# Mutating a nanobody against a bacterial PAS fold-4 domain-containing protein

Target sequence: MVDEVTLRAVLDSLPEEIVLVGPDHVIRYMNRFAKEQYAKEGGEALVGRSIFDCHNERSCALIREAWARLVAGEDETLMSENEKRRLYLRAVRDPQGRLLGYYEWYERLTPRGQPPASPEGGPKAL

Starting nanobody: EVQLVESGGGLVQAGDSLRLSCTASGRTRNIIAMAWFRQAPGKEREFVSVILVISRITDYADSVRGRFSISADSAKNTVYLQMNSLKPEDTAVYYCAVKVGFSNVDLDDPANYQHWGQGTQVTVSS

Co-folded model of the target and the binder:
Amino acid sequence: MVDEVTLRAVLDSLPEEIVLVGPDHVIRYMNRFAKEQYAKEGGEALVGRSIFDCHNERSCALIREAWARLVAGEDETLMSENEKRRLYLRAVRDPQGRLLGYYEWYERLTPRGQPPASPEGGPKAL
Amino acid sequence: EVQLVESGGGLVQAGDSLRLSCTASGRTRNIIAMAWFRQAPGKEREFVSVILVISRITDYADSVRGRFSISADSAKNTVYLQMNSLKPEDTAVYYCAVKVGFSNVDLDDPANYQHWGQGTQVTVSS
Repeated sequence: MVDEVTLRAVLDSLPEEIVLVGPDHVIRYMNRFAKEQYAKEGGEALVGRSIFDCHNERSCALIREAWARLVAGEDETLMSENEKRRLYLRAVRDPQGRLLGYYEWYERLTPRGQPPASPEGGPKAL
Repeated sequence: EVQLVESGGGLVQAGDSLRLSCTASGRTRNIIAMAWFRQAPGKEREFVSVILVISRITDYADSVRGRFSISADSAKNTVYLQMNSLKPEDTAVYYCAVKVGFSNVDLDDPANYQHWGQGTQVTVSS
């Protein structure tokens, strides 16, 4: 059986940004890749902050709309897209289907091995 | 493709009330906001009100705040604008518009709305 230490190590080894946000809209976890991508914005120091403290009022309204869609039963919401990346909010549910929070996930559209041009295009919604 | 059908315009006296409606049909799944804009003769199109479809968060132009009320019936993809205490200055063609997707947070900018109705005339005489 895999233990929780190993599961966290798998998340930290992903070449993908994972930002877990609780139902109170507080950042609960960032994997290693996410901390590196957001180092200039605070990196690990972002954990424990409300996502609403990091966004303007109109961005917060759109995050609340996306959250309302997850509460209504959607499993993901496409937040933004450019030629290189798609940003999704995705529901995190327990085995009973209970909504525990959401995570930010970027789908890379550029060829493998080509870094994204800039993170500024992606993280505004979160 | 999204199609918008507006109704409810007309000629009324100052101080009267009027209720506009707008129904969206077609590819409505990605609609996140429905809004009203208006255009008086010789003027630019201006923001009136917006509602986020699921969360029901609303906003209003300062000129109509407290007099106009926006609401939605999500099951019918319909938005309503209740216009109370109408003034001659409210005379305009009123347009329904929808925002698709979460990009660009300026909900009062007509450039950020992808689909528009044909408009309905509201005329308020003194």

The site on this PAS fold-4 domain-containing protein is a helical stretch from R58 to R69, together with loop residue N56 and a strand from T77 to S80. Numbering is sequential along each chain and follows no antibody scheme.

At the start, the binder's CDR2 loop lies against target A61, R64, E65, A68 and R69. CDR3 reaches from target R58 along the helix and over to the strand, while the CDR1 backbone hydrogen-bonds to target R69.

Every structure and effect on binding described here comes from a computer prediction, with nothing measured. Each variant is compared with the reference, meaning the best design up to that point.

## I to L at position 54

Problem: What happens when CDR2 takes the mutation I to L at position 54?

Solution: The variant ranks higher and becomes the reference. Like isoleucine, leucine rests against target E65, A68 and R69, and its backbone hydrogen-bonds to E65. Next door, binder V53 gains a backbone hydrogen bond to E65. Moving the side chain's branch away from the backbone may let the loop settle more comfortably on the helix.

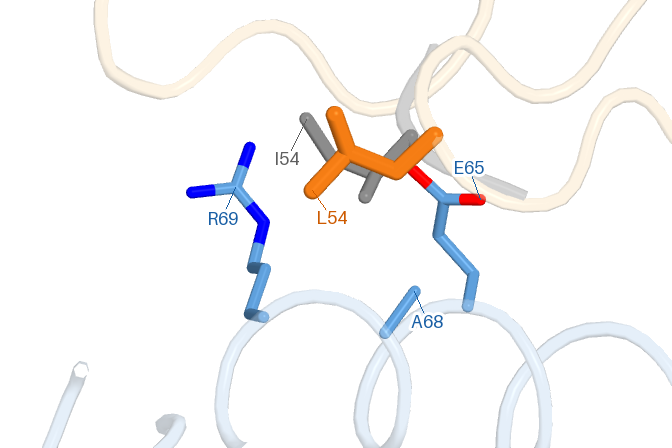
I to L at position 54, with the old side chain gray, the new one orange, and target E65, A68 and R69 blue. Only one of the repeated predictions is pictured each time, with dashes for its possible hydrogen bonds; only those that persist from model to model count as bonds in the text.

## L to R at position 52

Problem: How does L to R at position 52, also in CDR2, fare?

Solution: It ranks far lower. Binder L52 touches target A61 and E65. Arginine could in principle pair with that glutamate, but the variant cannot be placed reliably, so its contacts are unknown. A long, charged side chain probably suits this spot less well than a nonpolar one.

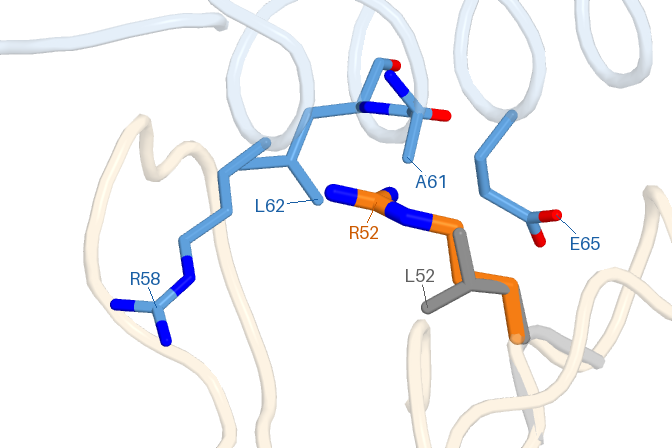
L to R at position 52, overlaid on the reference pose beside target R58, A61, L62 and E65.

## S to I at position 55

Problem: What does S to I at position 55 do in CDR2?

Solution: The design ranks far lower, with no dependable binding geometry. In the reference, binder S55 hydrogen-bonds to target E65 through both backbone and side chain. Isoleucine has no hydroxyl to offer the carboxylate and is also bulkier, and either difference could account for the drop.

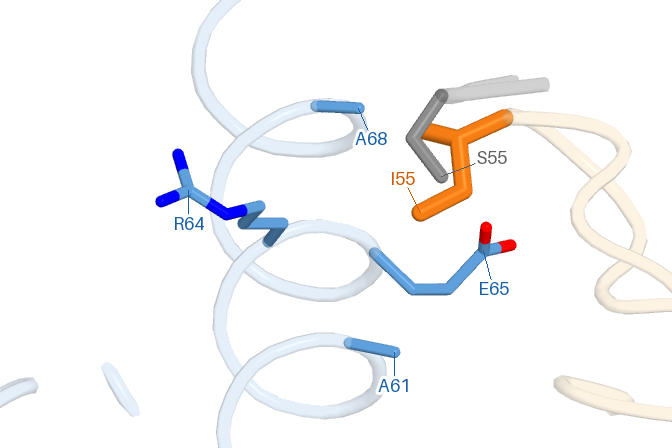
S to I at position 55, with target A61, R64, E65 and A68.

## L to D at position 54

Problem: Where does L to D at position 54 leave the design?

Solution: It ranks far lower than the reference. Leucine covers target E65, A68 and R69, whereas the aspartate variant yields no trustworthy complex. Although R69 offers a positive charge, aspartate removes nonpolar surface and brings a negative charge near E65, which is probably a poor trade.

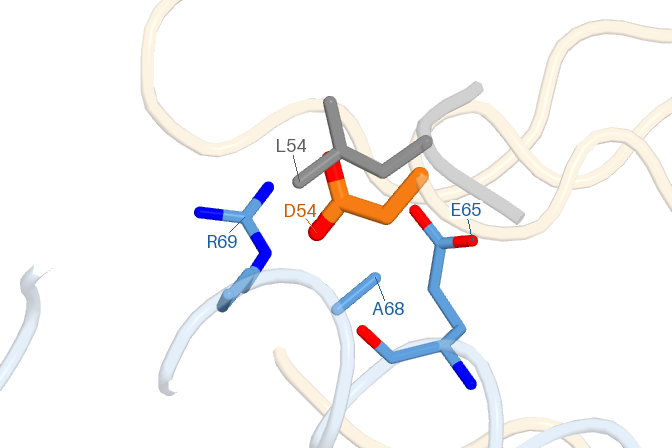
L to D at position 54, superimposed on the reference pose with target E65, A68 and R69.

## D to L at position 106

Problem: In CDR3, what follows from D to L at position 106?

Solution: This variant ranks lower. Binder D106 forms a salt bridge with target R58, which leucine only grazes. A new salt bridge appears between binder R29 and target E74, but the design still falls behind. The likely cost is the lost charge pairing at R58, and D106 stays.

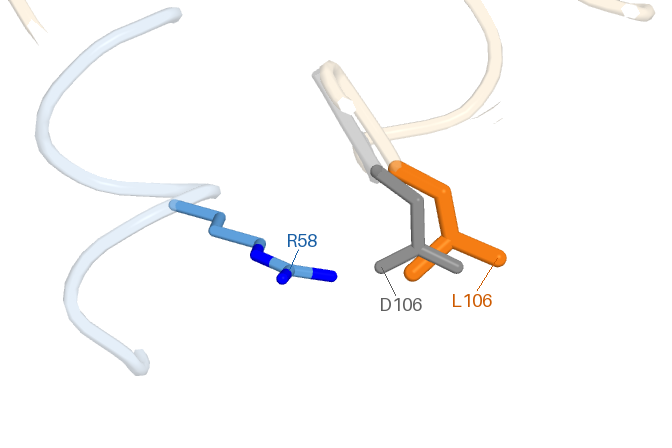
D to L at position 106, next to target R58.

## L to K at position 52

Problem: How does the CDR2 mutation L to K at position 52 compare with the reference?

Solution: It ranks far lower. Leucine's contacts with target A61 and E65 give way to an uncertain placement of the whole binder. Lysine and arginine thus agree, suggesting that a nearby glutamate is not enough to pay for partly burying a positive charge.

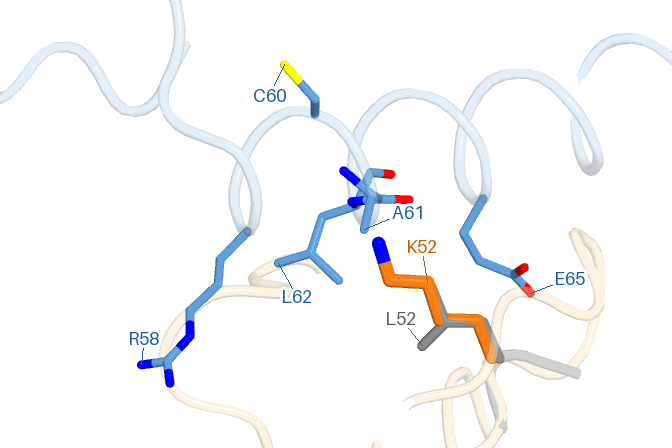
L to K at position 52, laid onto the reference pose near target A61, L62 and E65.

## F to E at position 102

Problem: What is the effect of F to E at position 102, in CDR3?

Solution: The result ranks far lower, and its arrangement on the target is unresolved. Binder F102 spans helix and strand, touching target L62, E65, A66, R69, T77 and M79. Glutamate would put a charge into this partly hydrophobic patch, close to E65, while giving up the ring's broad surface.

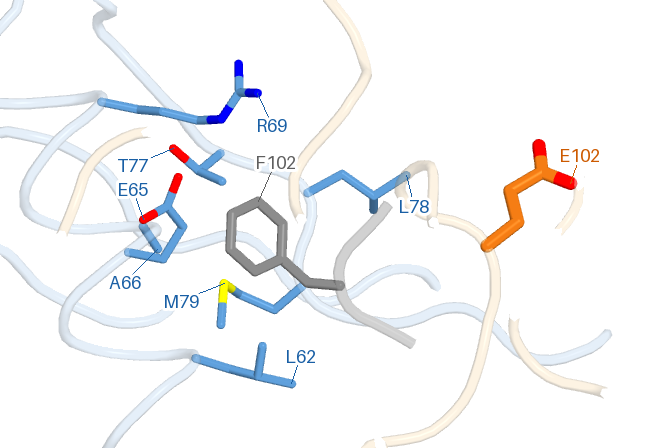
F to E at position 102, overlaid on the reference pose among target L62, E65, A66, R69, T77 and M79.

## F to Y at position 102

Problem: And what of F to Y at position 102?

Solution: Tyrosine also ranks far lower. It keeps the ring that lies among target L62, A66 and M79 in the reference, yet no reliable complex emerges. The added hydroxyl may lack room or a hydrogen-bond partner, though there are no contacts to confirm this.

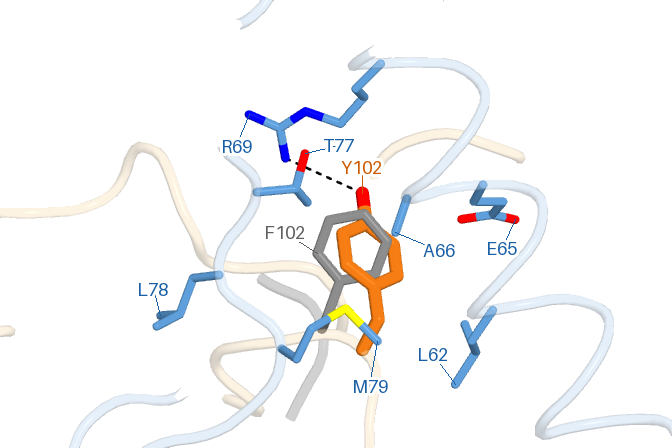
F to Y at position 102, with target L62, E65, A66, R69, T77 and M79.

## L to N at position 54

Problem: How does the design respond to L to N at position 54?

Solution: It ranks far lower. Leucine's fit against target E65, A68 and R69 has no dependable counterpart in the variant. Because asparagine is neutral, charge repulsion cannot explain both this result and that of aspartate. The loss of a larger, nonpolar side chain is the likelier common cause.

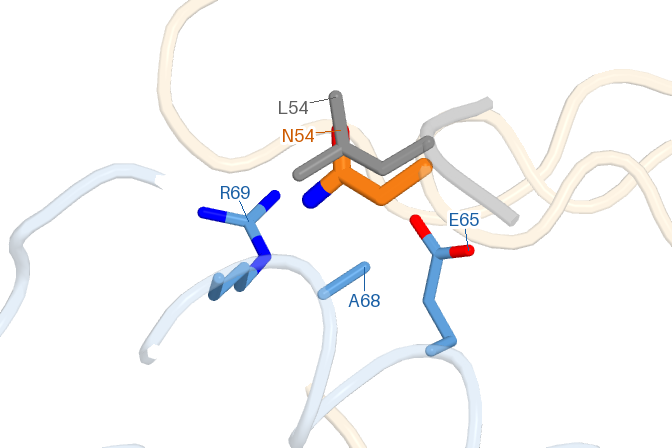
L to N at position 54, set on the reference pose beside target E65, A68 and R69.

## F to L at position 102

Problem: What comes of F to L at position 102?

Solution: The variant ranks far lower and cannot be positioned with confidence. Leucine is hydrophobic, but it is smaller than phenylalanine and lacks its flat face. Bridging the target's helix and strand therefore appears to depend on size and shape as well as nonpolar character.

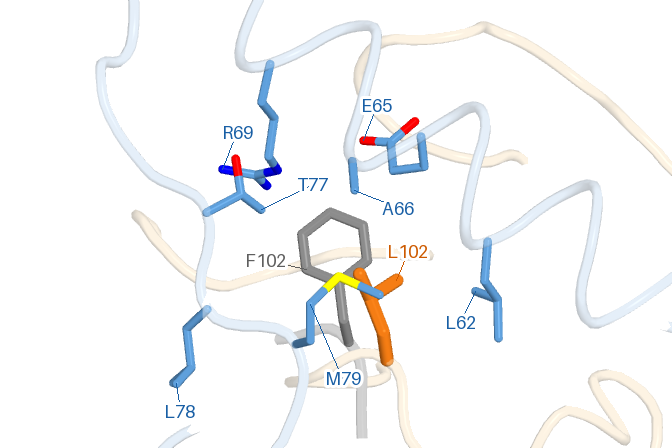
F to L at position 102, amid target L62, E65, A66, R69, T77 and M79.

## V to S at position 105

Problem: Further along CDR3, how does V to S at position 105 fare?

Solution: It ranks higher, and S105 joins L54 in the reference. Valine touches target R58 and L62, while serine keeps only R58. The partners of that arginine also change: binder D59 gains a salt bridge to it, binder D108 gains a packing contact, and binder D106 loses its salt bridge.

A small polar residue may allow a better arrangement around R58. Read alongside the mutation at position 106, this suggests that R58 benefits from acidic partners, though which residues supply them can vary.

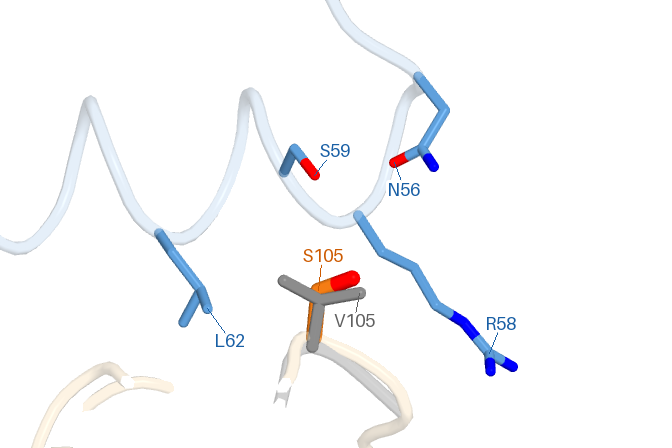
V to S at position 105, with target N56, R58, S59 and L62.

## L to F at position 52

Problem: What happens with L to F at position 52, in CDR2?

Solution: Phenylalanine ranks higher and is carried forward with L54 and S105. It meets target A61, L62 and E65, just as leucine does in the preceding reference, while binder D108 loses its packing contact with target R58. These contacts do not explain the gain, but the larger ring may cover the same patch more fully.

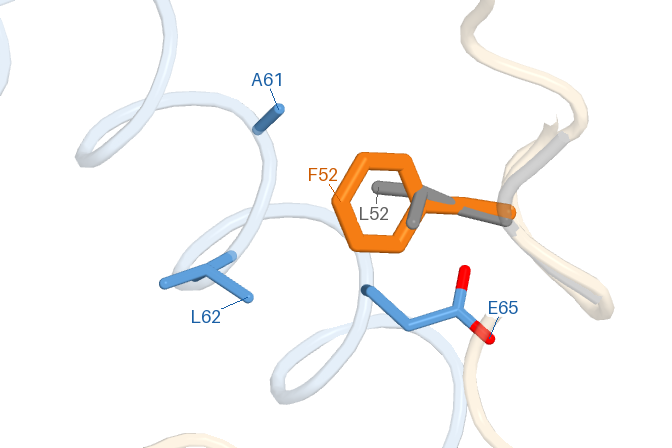
L to F at position 52, beside target A61, L62 and E65.

## F to L at position 102, revisited

Problem: With F52 and S105 now in the binder, what does F to L at position 102 do?

Solution: It ranks lower, a milder setback than before. This time the complex is interpretable: leucine retains target L62, E65, A66, T77 and M79 but loses R69. That supports the idea that the ring's reach matters, and the updated surroundings may cushion its removal.

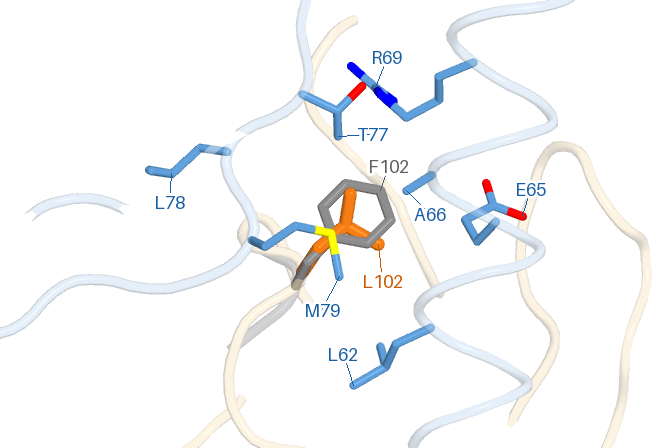
F to L at position 102, shown with target L62, E65, A66, R69, T77 and M79.

## F to H at position 52

Problem: How does F to H at position 52 compare?

Solution: Histidine ranks far lower. Phenylalanine lies over target A61, L62 and E65, but the smaller, polar ring leaves the binder's placement in doubt. Since leucine is workable here and arginine, lysine and histidine all fare badly, hydrophobicity seems to matter more than having a ring.

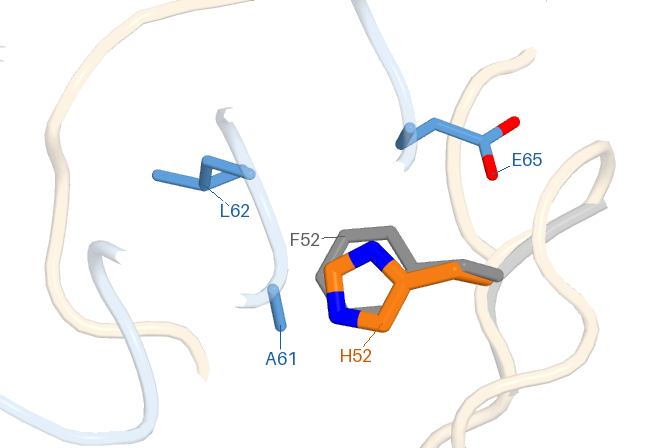
F to H at position 52, superimposed on the reference pose with target A61, L62 and E65.

## I to V at position 57

Problem: What is the result of I to V at position 57, in CDR2?

Solution: The variant ranks about level, so the reference keeps I57. Both side chains contact target A61 and R64, and binder S55 picks up a contact with R64 in the variant. Isoleucine's extra carbon apparently contributes little.

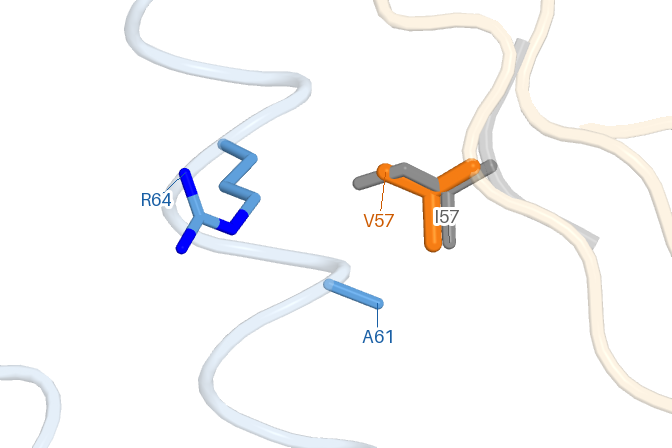
I to V at position 57, next to target A61 and R64.

## S to D at position 103

Problem: Where does the CDR3 mutation S to D at position 103 rank?

Solution: It ranks about the same, and S103 stays. Either residue touches target S80 and forms a backbone-to-backbone hydrogen bond with target M79. That bond uses no side-chain atoms, which may be why the added charge is tolerated.

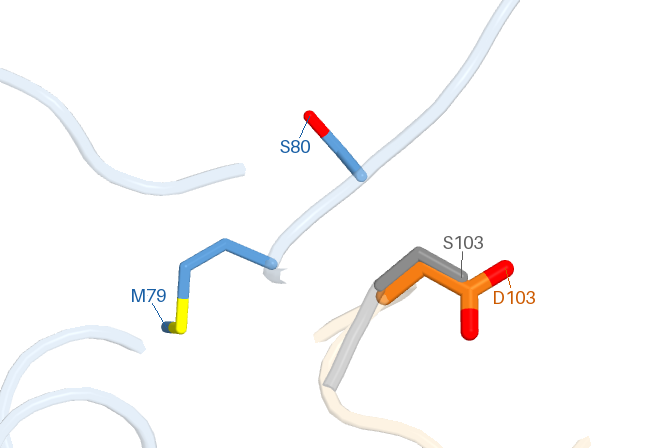
S to D at position 103, alongside target M79 and S80.

## L to D at position 54, revisited

Problem: What does L to D at position 54 do in a binder carrying F52 and S105?

Solution: Once again it ranks far lower, and no credible complex replaces the one with leucine against target E65, A68 and R69. The gains elsewhere do not appear to relax the need for a nonpolar side chain here.

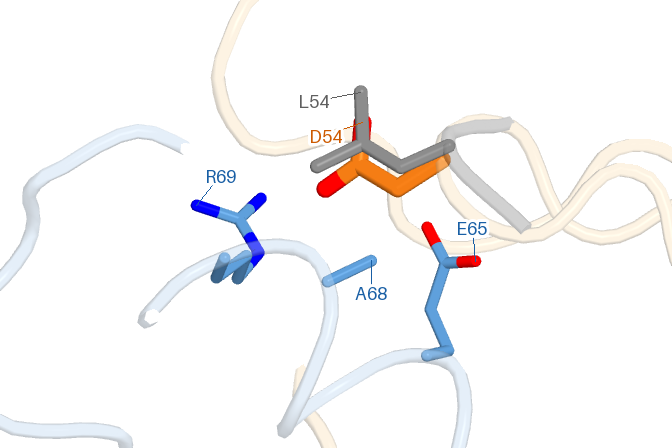
L to D at position 54, laid onto the reference pose near target E65, A68 and R69.

## The final design

The best design combines I to L at position 54, V to S at position 105 and L to F at position 52. It ranks far higher than the starting nanobody, and its interface is predicted with moderate confidence.

Final sequence: EVQLVESGGGLVQAGDSLRLSCTASGRTRNIIAMAWFRQAPGKEREFVSVIFVLSRITDYADSVRGRFSISADSAKNTVYLQMNSLKPEDTAVYYCAVKVGFSNSDLDDPANYQHWGQGTQVTVSS

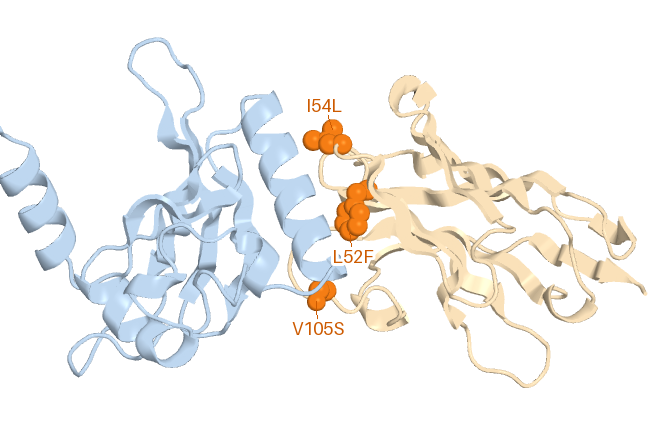
The whole final complex, with the target pale blue, the binder pale orange and the mutated side chains F52, L54 and S105 as orange spheres.

## What this target wants from a binder

Along the helix, the predictions favor hydrophobic CDR2 side chains: phenylalanine at binder position 52, leucine at 54, and either isoleucine or valine at 57. Target E65 takes hydrogen bonds from the backbone of binder residues 53 to 55 and from the hydroxyl of S55, where serine is much preferred to isoleucine.

Between helix and strand, phenylalanine is favored at binder position 102 over glutamate, tyrosine and leucine. Position 103 holds the strand through its backbone and accepts serine or aspartate.

Around target R58, the predictions favor acidic partners and a small polar residue at binder position 105. In the final model, binder D59 and D108 form salt bridges with R58, binder L107 rests against it, and binder S105 hydrogen-bonds to target S59.

The changes predicted to hurt are charged or polar residues at binder positions 52 and 54, a bulky nonpolar residue at 55, replacement of F102, and removal of an acid that is pairing with R58. Although the helix carries several charges, the patch around target E65 and R69 appears best met by close nonpolar packing and well-placed hydrogen bonds.